Substitutions in a nanobody designed against a TetR-like C-terminal domain

The target, a TetR-like C-terminal domain-containing protein from Streptosporangiaceae, is represented by this sequence: MPDRIAGWERLFDHVDRHHRLYAALLGRRGDPSFSARLREHCVELARDRLRNVRDHNASDTGQEMPPGELELVFAANLTLTAIIWWLEQHRPLPARQMAEAVVRFATQGYFGALSLDVLPPRP

The starting binder is a nanobody (VHH) with this sequence: QVQLQESGGGLVQAGGSLRLSCAASERISSNFFVGWFRQAPGREREFLAQIWVKDDSTYYAESVKDRTTISRDNAKNTVYLEMNNLNADDTGIYFCAALRVSLDGFLAFELYWGQGTQVTVSS

Folding the sequences together gives this model.
Amino acid sequence: MPDRIAGWERLFDHVDRHHRLYAALLGRRGDPSFSARLREHCVELARDRLRNVRDHNASDTGQEMPPGELELVFAANLTLTAIIWWLEQHRPLPARQMAEAVVRFATQGYFGALSLDVLPPRP
Amino acid sequence: QVQLQESGGGLVQAGGSLRLSCAASERISSNFFVGWFRQAPGREREFLAQIWVKDDSTYYAESVKDRTTISRDNAKNTVYLEMNNLNADDTGIYFCAALRVSLDGFLAFELYWGQGTQVTVSS
Repeated sequence: MPDRIAGWERLFDHVDRHHRLYAALLGRRGDPSFSARLREHCVELARDRLRNVRDHNASDTGQEMPPGELELVFAANLTLTAIIWWLEQHRPLPARQMAEAVVRFATQGYFGALSLDVLPPRP
Repeated sequence: QVQLQESGGGLVQAGGSLRLSCAASERISSNFFVGWFRQAPGREREFLAQIWVKDDSTYYAESVKDRTTISRDNAKNTVYLEMNNLNADDTGIYFCAALRVSLDGFLAFELYWGQGTQVTVSS
């Protein structure tokens, strides 16, 4: 069985074990600046990862946002949003189901994850 | 594996101040958020303050923000909590925690707790 969801499952398991801490930091009554700083950190991690790839491929066009950054930012924010929703709803699903939902959305998009008939064309 | 050790607890007079230290066994990199929490007998652990190691930005719980300061000394690999105007409600075990956030294909959290230091406020 490929472990494509194992990292997300470990993350949700971790959040579950410490749910009171993460609810206090990320939840509705938590610190809005903590959530914002966490999102900023995720953007910086994504940029650092892609900068190494771009330097290897030797293309510097003067664009401030490297290729793939938007997708990494989406994936990180999707995960954080899923954690926050899960905590606010008092963890209504097991950690594995949360991880599966995030991976499905990240790999198939909104229409695919919901099994809708209409998918936008791929570029 | 990061180990954290709190120190500076003990008996403090009401109206007085405390200054706690959290020394880390390894260098705390920019990927870390470090926070202070406390737990009074029979109560749940309460968030007090946090600092982001990358830029030293801080956040404080509303209930204590007017009398609390979190800071760090990079050379000593230590994070500090100062709190003034103590009262009996401040009695409890004070913990530091370090949260490493990384993005290695997926978002990952690693959480490390200290063992705690007792603070007792006498009237």

The site is mostly helical, with a hydrophobic centre and charged residues around it. The binder's CDR3 loop lies against target residues including Trp8, Leu11, Tyr22, Leu38, Leu45 and Thr79, while CDR1 and CDR2 meet target Phe34, Arg37 and His41. The framework covers target Leu21 and Leu25, and salt bridges reach target Arg20, Arg37, Glu44 and Arg49. Each chain is numbered sequentially, without an antibody scheme. All structures and binding changes here are computed predictions, not experimental observations. Each variant is made from, and compared with, the best design so far, called the working design.

The first variant combines Ser30→Phe in CDR1 with Ala108→Gly in CDR3. The original residues only graze target His41 and Leu11, respectively. The pair is predicted to be harmless, but brings no gain and is not kept. Both contacts stay marginal, and binder Asn31 loses its contact with target His41. Positions 30 and 108 are probably too peripheral for these changes to matter.

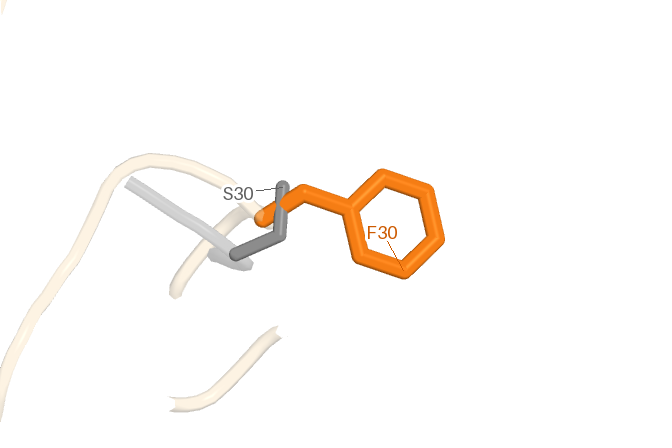
Ser30→Phe, with no target residue near enough to draw; close-ups show old side chains in gray, new ones in orange and target residues in blue. Throughout, dashed lines are the polar contacts of just the one model drawn; the text goes by what most predictions agree on, which may be fewer bonds.

Trp52→Tyr in CDR2 is paired with Val101→Met in CDR3. The tryptophan rests on target Arg37 and His41, while the valine touches target Leu38 and His41 and makes a backbone hydrogen bond to the latter. This variant comes out far behind in the prediction, with no reliable bound structure. A long methionine may not fit where a compact valine sits, although either substitution could be responsible.

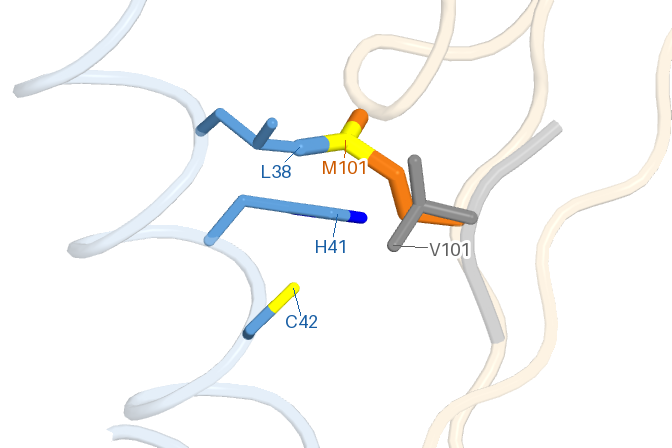
Val101→Met beside target Leu38, His41 and Cys42.

Phe33→Leu changes a CDR1 ring that lies against target Phe34, Arg37 and Leu38. The variant is predicted to bind more weakly. Its placement is uncertain, but leucine preserves the hydrophobic character, so the loss suggests that this patch favors the size and flat face of an aromatic ring.

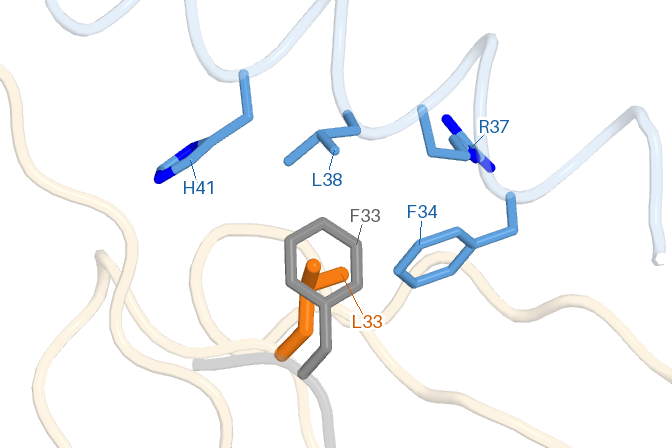
Phe33→Leu with target Phe34, Arg37, Leu38 and His41.

Val101→Pro replaces only the valine next to target Leu38 and His41. The substitution is predicted to be harmful, and its contacts cannot be assigned with confidence. Proline lacks an amide hydrogen and restricts the backbone, so it may disturb the loop shape that supports the hydrogen bond to target His41.

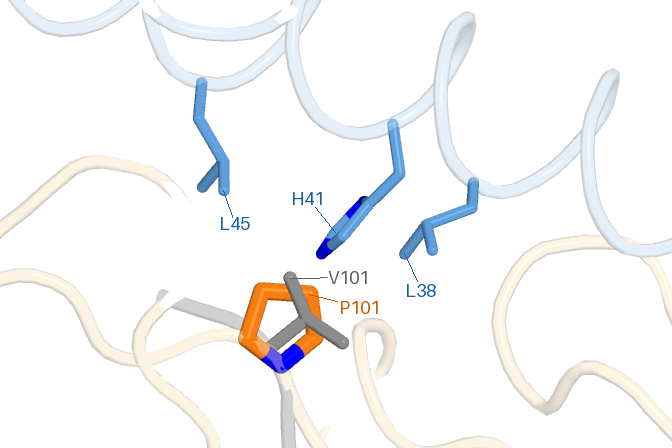
Val101→Pro, overlaid on the working design's pose, near target Leu38, His41 and Leu45.

The next variant carries Lys54→Asn in CDR2 and Leu111→Val in CDR3. The lysine forms a salt bridge with target Glu44, and the leucine contacts target His14, His18 and Leu21. The pair comes out behind in the prediction and yields no dependable complex. Asparagine cannot supply the positive charge and valine has a shorter reach, so either change, or both, could account for the loss.

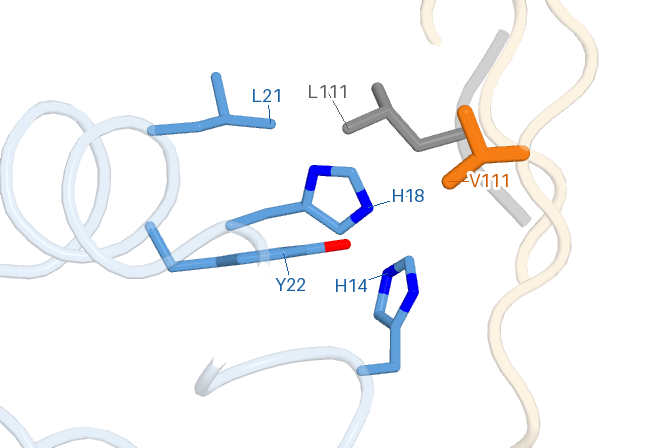
Leu111→Val among target His14, His18, Leu21 and Tyr22.

Leu107→Arg and Phe109→Leu alter the middle of CDR3. Binder Leu107 touches target Leu11, Thr79 and Leu80, and the phenylalanine sits among target Leu11, His14, Val15 and Tyr22. The variant is predicted to bind far more weakly, and no clear binding arrangement emerges. Placing a charge on a largely nonpolar surface and removing a well-surrounded ring are both plausible costs.

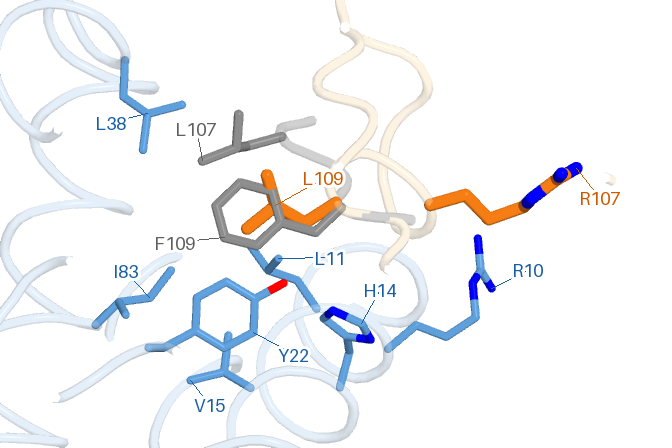
Leu107→Arg and Phe109→Leu, overlaid on the working design's pose, with target residues including Leu11, His14, Val15 and Tyr22.

Leu107→Tyr puts an aromatic side chain in place of the leucine that meets target Leu11, Thr79 and Leu80. This variant is predicted to bind more tightly and becomes the working design. The tyrosine keeps the contact with target Thr79, trades the others for target Trp8, Cys42, Leu45 and Ala76, and hydrogen-bonds to the backbone of that cysteine. Binder Phe109 also gains a contact with target Ile83. The ring probably fills space that leucine leaves open, while its hydroxyl finds a polar partner in otherwise nonpolar surroundings.

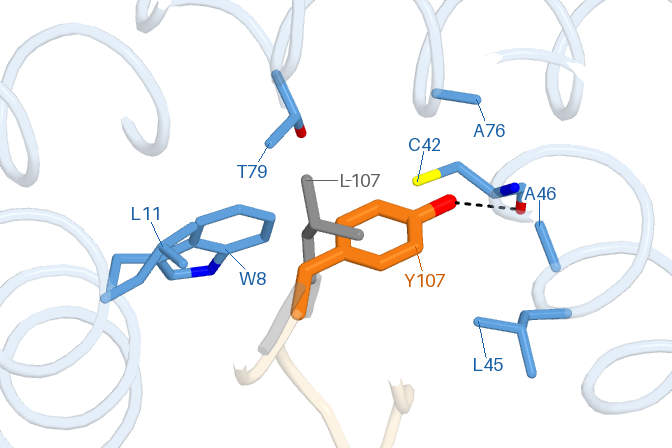
Leu107→Tyr with target residues including Trp8, Cys42, Leu45, Ala76 and Thr79.

Also in CDR3, Leu103→Met is combined with Phe106→Ala. The leucine lies on target Leu45 and Ala46, and the phenylalanine on target Gly7 and Trp8. The variant comes out ahead in the prediction, and both substitutions are carried forward. Each new residue keeps the same partners, and binder Phe47 loses contact with target Leu25, so the contacts do not explain the gain. A flexible methionine may settle more easily, or alanine may relieve crowding.

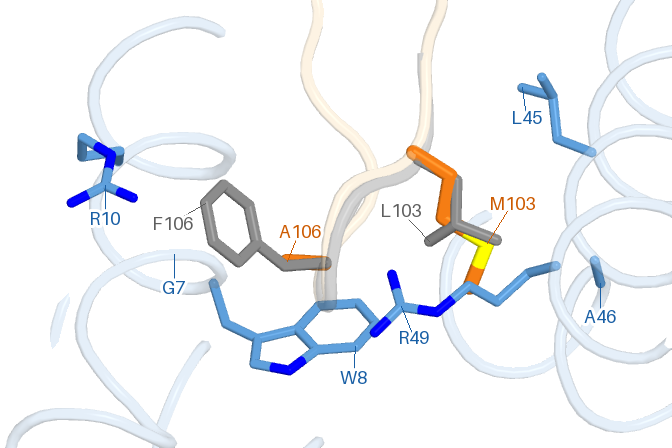
Leu103→Met and Phe106→Ala with target residues including Gly7, Trp8, Leu45 and Ala46.

Phe33→Asn comes with Tyr59→His in CDR2. In the working design, the phenylalanine contacts target Phe34, Arg37, Leu38 and His41, and the tyrosine touches Asp31 in a target loop. Together the substitutions are predicted to be very harmful, leaving the binder without a well-defined position. Losing the ring at position 33 is a likely cause, in line with the leucine result there, though the histidine may contribute.

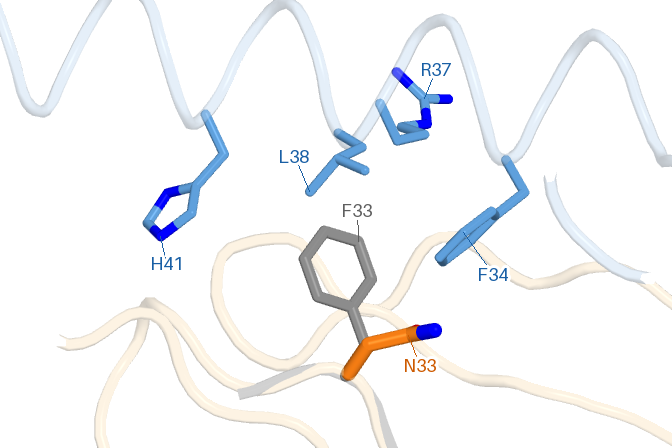
Phe33→Asn, overlaid on the working design's pose, with target Phe34, Arg37, Leu38 and His41.

Trp52→Tyr returns, now with Ala108→Glu. The tryptophan lies against target Arg37, Glu40 and His41, whereas the alanine has no consistent partner. The pair is predicted to be helpful and joins the working design. The tyrosine gives up target Glu40, stays on target Arg37 and His41, and adds a hydrogen bond to that histidine; the new glutamate makes no lasting contact. Binder Phe47 regains target Leu25, and binder Tyr59 reaches target Phe34. The hydrogen bond is a plausible source of the gain, but neither substitution is tested alone. The result also points to Val101→Met as the likelier problem in the earlier pairing.

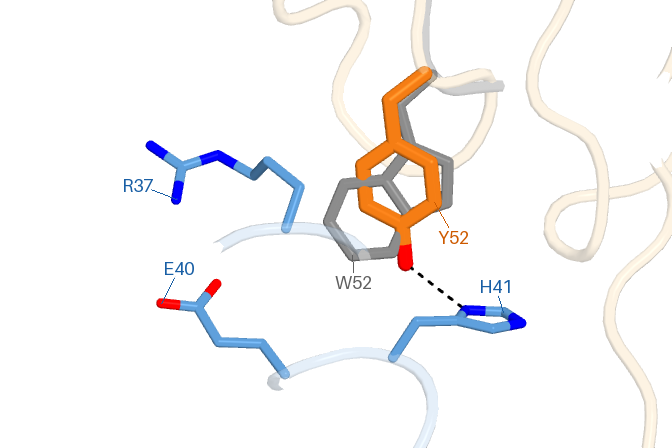
Trp52→Tyr beside target Arg37, Glu40 and His41.

Ile28→Leu in CDR1 and Ser102→Thr in CDR3 are made together. The isoleucine has no stable contact with the target, and the serine just brushes target Leu45. The variant comes out level in the prediction and is not adopted. Neither new side chain engages the target further, which may explain the result, and a hydrogen bond gained between binder Asn31 and target His41 brings no evident benefit.

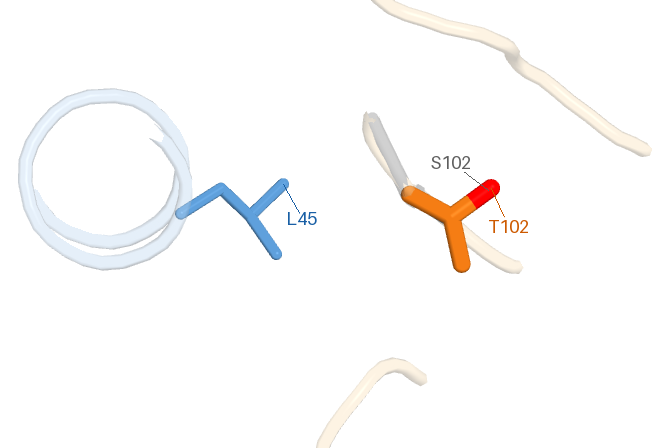
Ser102→Thr next to target Leu45.

Ser57→Glu in CDR2 is then paired with Ser102→Thr. These serines lie at the edge of contact with target Arg37 and Leu45, respectively. Predicted binding is essentially unchanged, as is the working design. The glutamate forms a salt bridge with target Arg37, while the threonine remains peripheral. At an interface rim, the attraction of such a charge pair may be offset by the cost of displacing water.

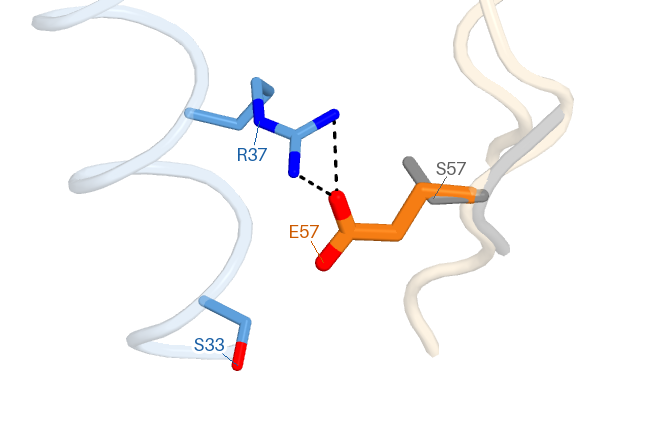
Ser57→Glu with target Ser33 and Arg37.

Tyr107→Lys replaces the ring that contacts target Trp8, Cys42, Leu45, Ala76 and Thr79 and hydrogen-bonds to the target backbone. The variant falls far behind in the prediction and cannot be placed reliably. Lysine is long but lacks a broad ring face, and its charge is probably poorly accommodated in this pocket, as may also be true of the earlier arginine.

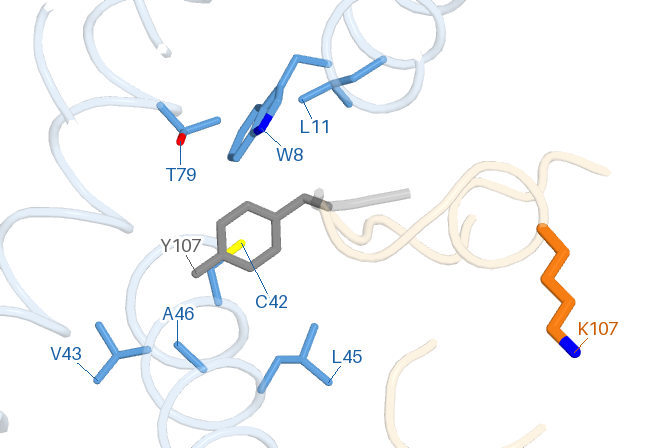
Tyr107→Lys, overlaid on the working design's pose, with target residues including Trp8, Cys42, Leu45 and Thr79.

Another variant joins Ser102→Thr to Leu111→Ile. The serine skims target Leu45, and the leucine now rests on target His18 and Leu21. The combination is predicted to be harmless but no better, and is set aside. The isoleucine keeps both partners and adds target His14, while the threonine changes little. Position 111 appears to accept different branching in a hydrophobic side chain of the same size.

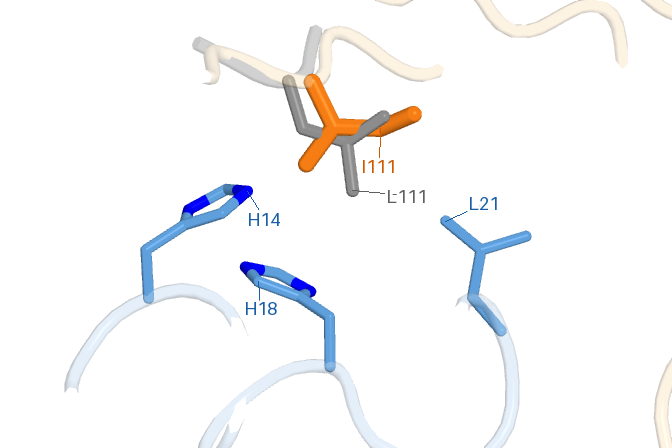
Leu111→Ile with target His14, His18 and Leu21.

Ser57→Glu and Leu111→Ile are next combined, changing the serine at the fringe of target Arg37 and the leucine on target His18 and Leu21. This variant is predicted to bind about as tightly as the working design, which is retained. The salt bridge to target Arg37 and the contact with target His14 both reappear, suggesting that these extra interactions are worth little even together.

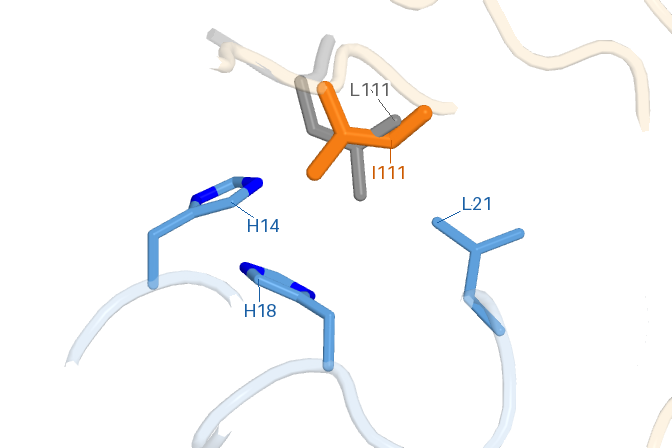
Leu111→Ile in this pairing, beside target His14, His18 and Leu21.

Val101→Leu and Tyr107→His change the valine on target Leu38 and His41 and the tyrosine that reaches the backbone of target Cys42. The variant is predicted to bind much more weakly, with no trustworthy structure to inspect. Histidine is shorter and more polar than tyrosine and may fail to span the pocket, while leucine may crowd the valine's site. Their effects cannot be separated.

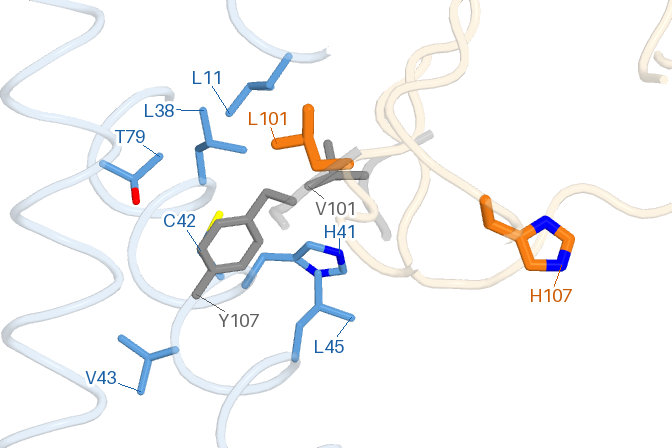
Val101→Leu and Tyr107→His, overlaid on the working design's pose, with target residues including Leu38, His41, Cys42 and Thr79.

Phe33→Asn is paired this time with Ser102→Leu. The phenylalanine covers target Phe34, Arg37, Leu38 and His41, while the serine scarcely meets target Leu45. The prediction puts the variant far behind and leaves its contacts unresolved. An effect of the leucine cannot be excluded, but every variant lacking the ring at position 33 loses ground, making its removal the likelier cause.

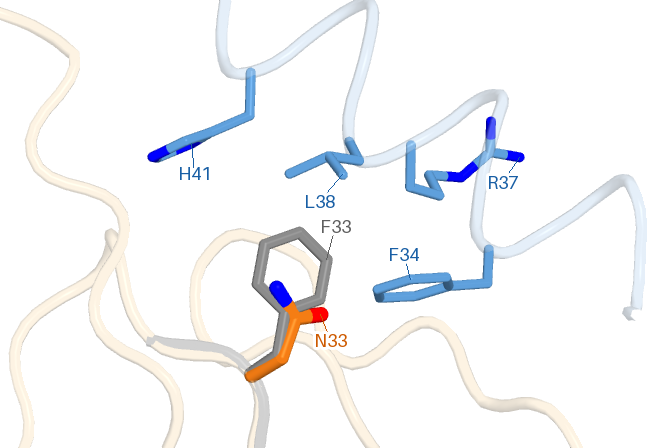
Phe33→Asn in this pairing, overlaid on the working design's pose, near target Phe34, Arg37, Leu38 and His41.

Tyr52→Phe and Tyr107→Ile replace the tyrosines that hydrogen-bond to target His41 and to the backbone of target Cys42, respectively. The pair is predicted to be harmful. The phenylalanine still lies on target Arg37 and His41, but both hydrogen bonds disappear, and the isoleucine retains only target Cys42 and Thr79. Binder Phe109 also loses target Ile83. The missing hydroxyls and the less completely filled pocket could each contribute.

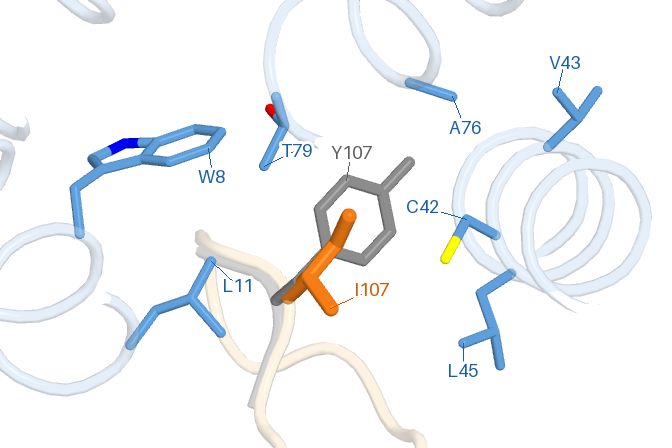
Tyr107→Ile with target residues including Trp8, Cys42, Leu45, Ala76 and Thr79.

The best design overall carries Trp52→Tyr, Leu103→Met, Phe106→Ala, Leu107→Tyr and Ala108→Glu, and is predicted to bind far more tightly than the starting nanobody, with a confidently modelled interface. Its sequence is: QVQLQESGGGLVQAGGSLRLSCAASERISSNFFVGWFRQAPGREREFLAQIYVKDDSTYYAESVKDRTTISRDNAKNTVYLEMNNLNADDTGIYFCAALRVSMDGAYEFELYWGQGTQVTVSS

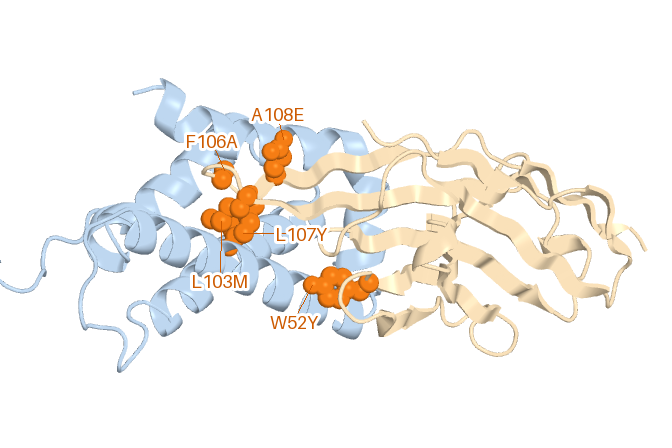
The whole final complex, with the target in pale blue, the binder in pale orange and side chains that differ from the start as orange spheres.

Against this target, the predictions favor aromatic side chains fitted to the hydrophobic helical surface. The clearest case is tyrosine at binder position 107, which lies among target Trp8, Leu45, Ala76 and Thr79 and hydrogen-bonds to the backbone of target Cys42. Position 33 favors phenylalanine over leucine against target Phe34 and Leu38, and position 101 favors a compact valine with its backbone hydrogen bond to target His41. Evidence from paired substitutions is less direct, but supports binder Tyr52 on target His41, binder Phe109 among target Leu11, Val15 and Tyr22, and binder Lys54 opposite target Glu44. Methionine at 103 with alanine at 106 suits the binder's CDR3, and either leucine or isoleucine serves at 111.

The predictions disfavor a positive charge at binder position 107, loss of the ring at 33, and proline or probably a larger side chain at 101. Changes at the rim, even those adding a salt bridge, generally offer less predicted benefit than a central ring that fits its pocket and has a partner for its hydroxyl.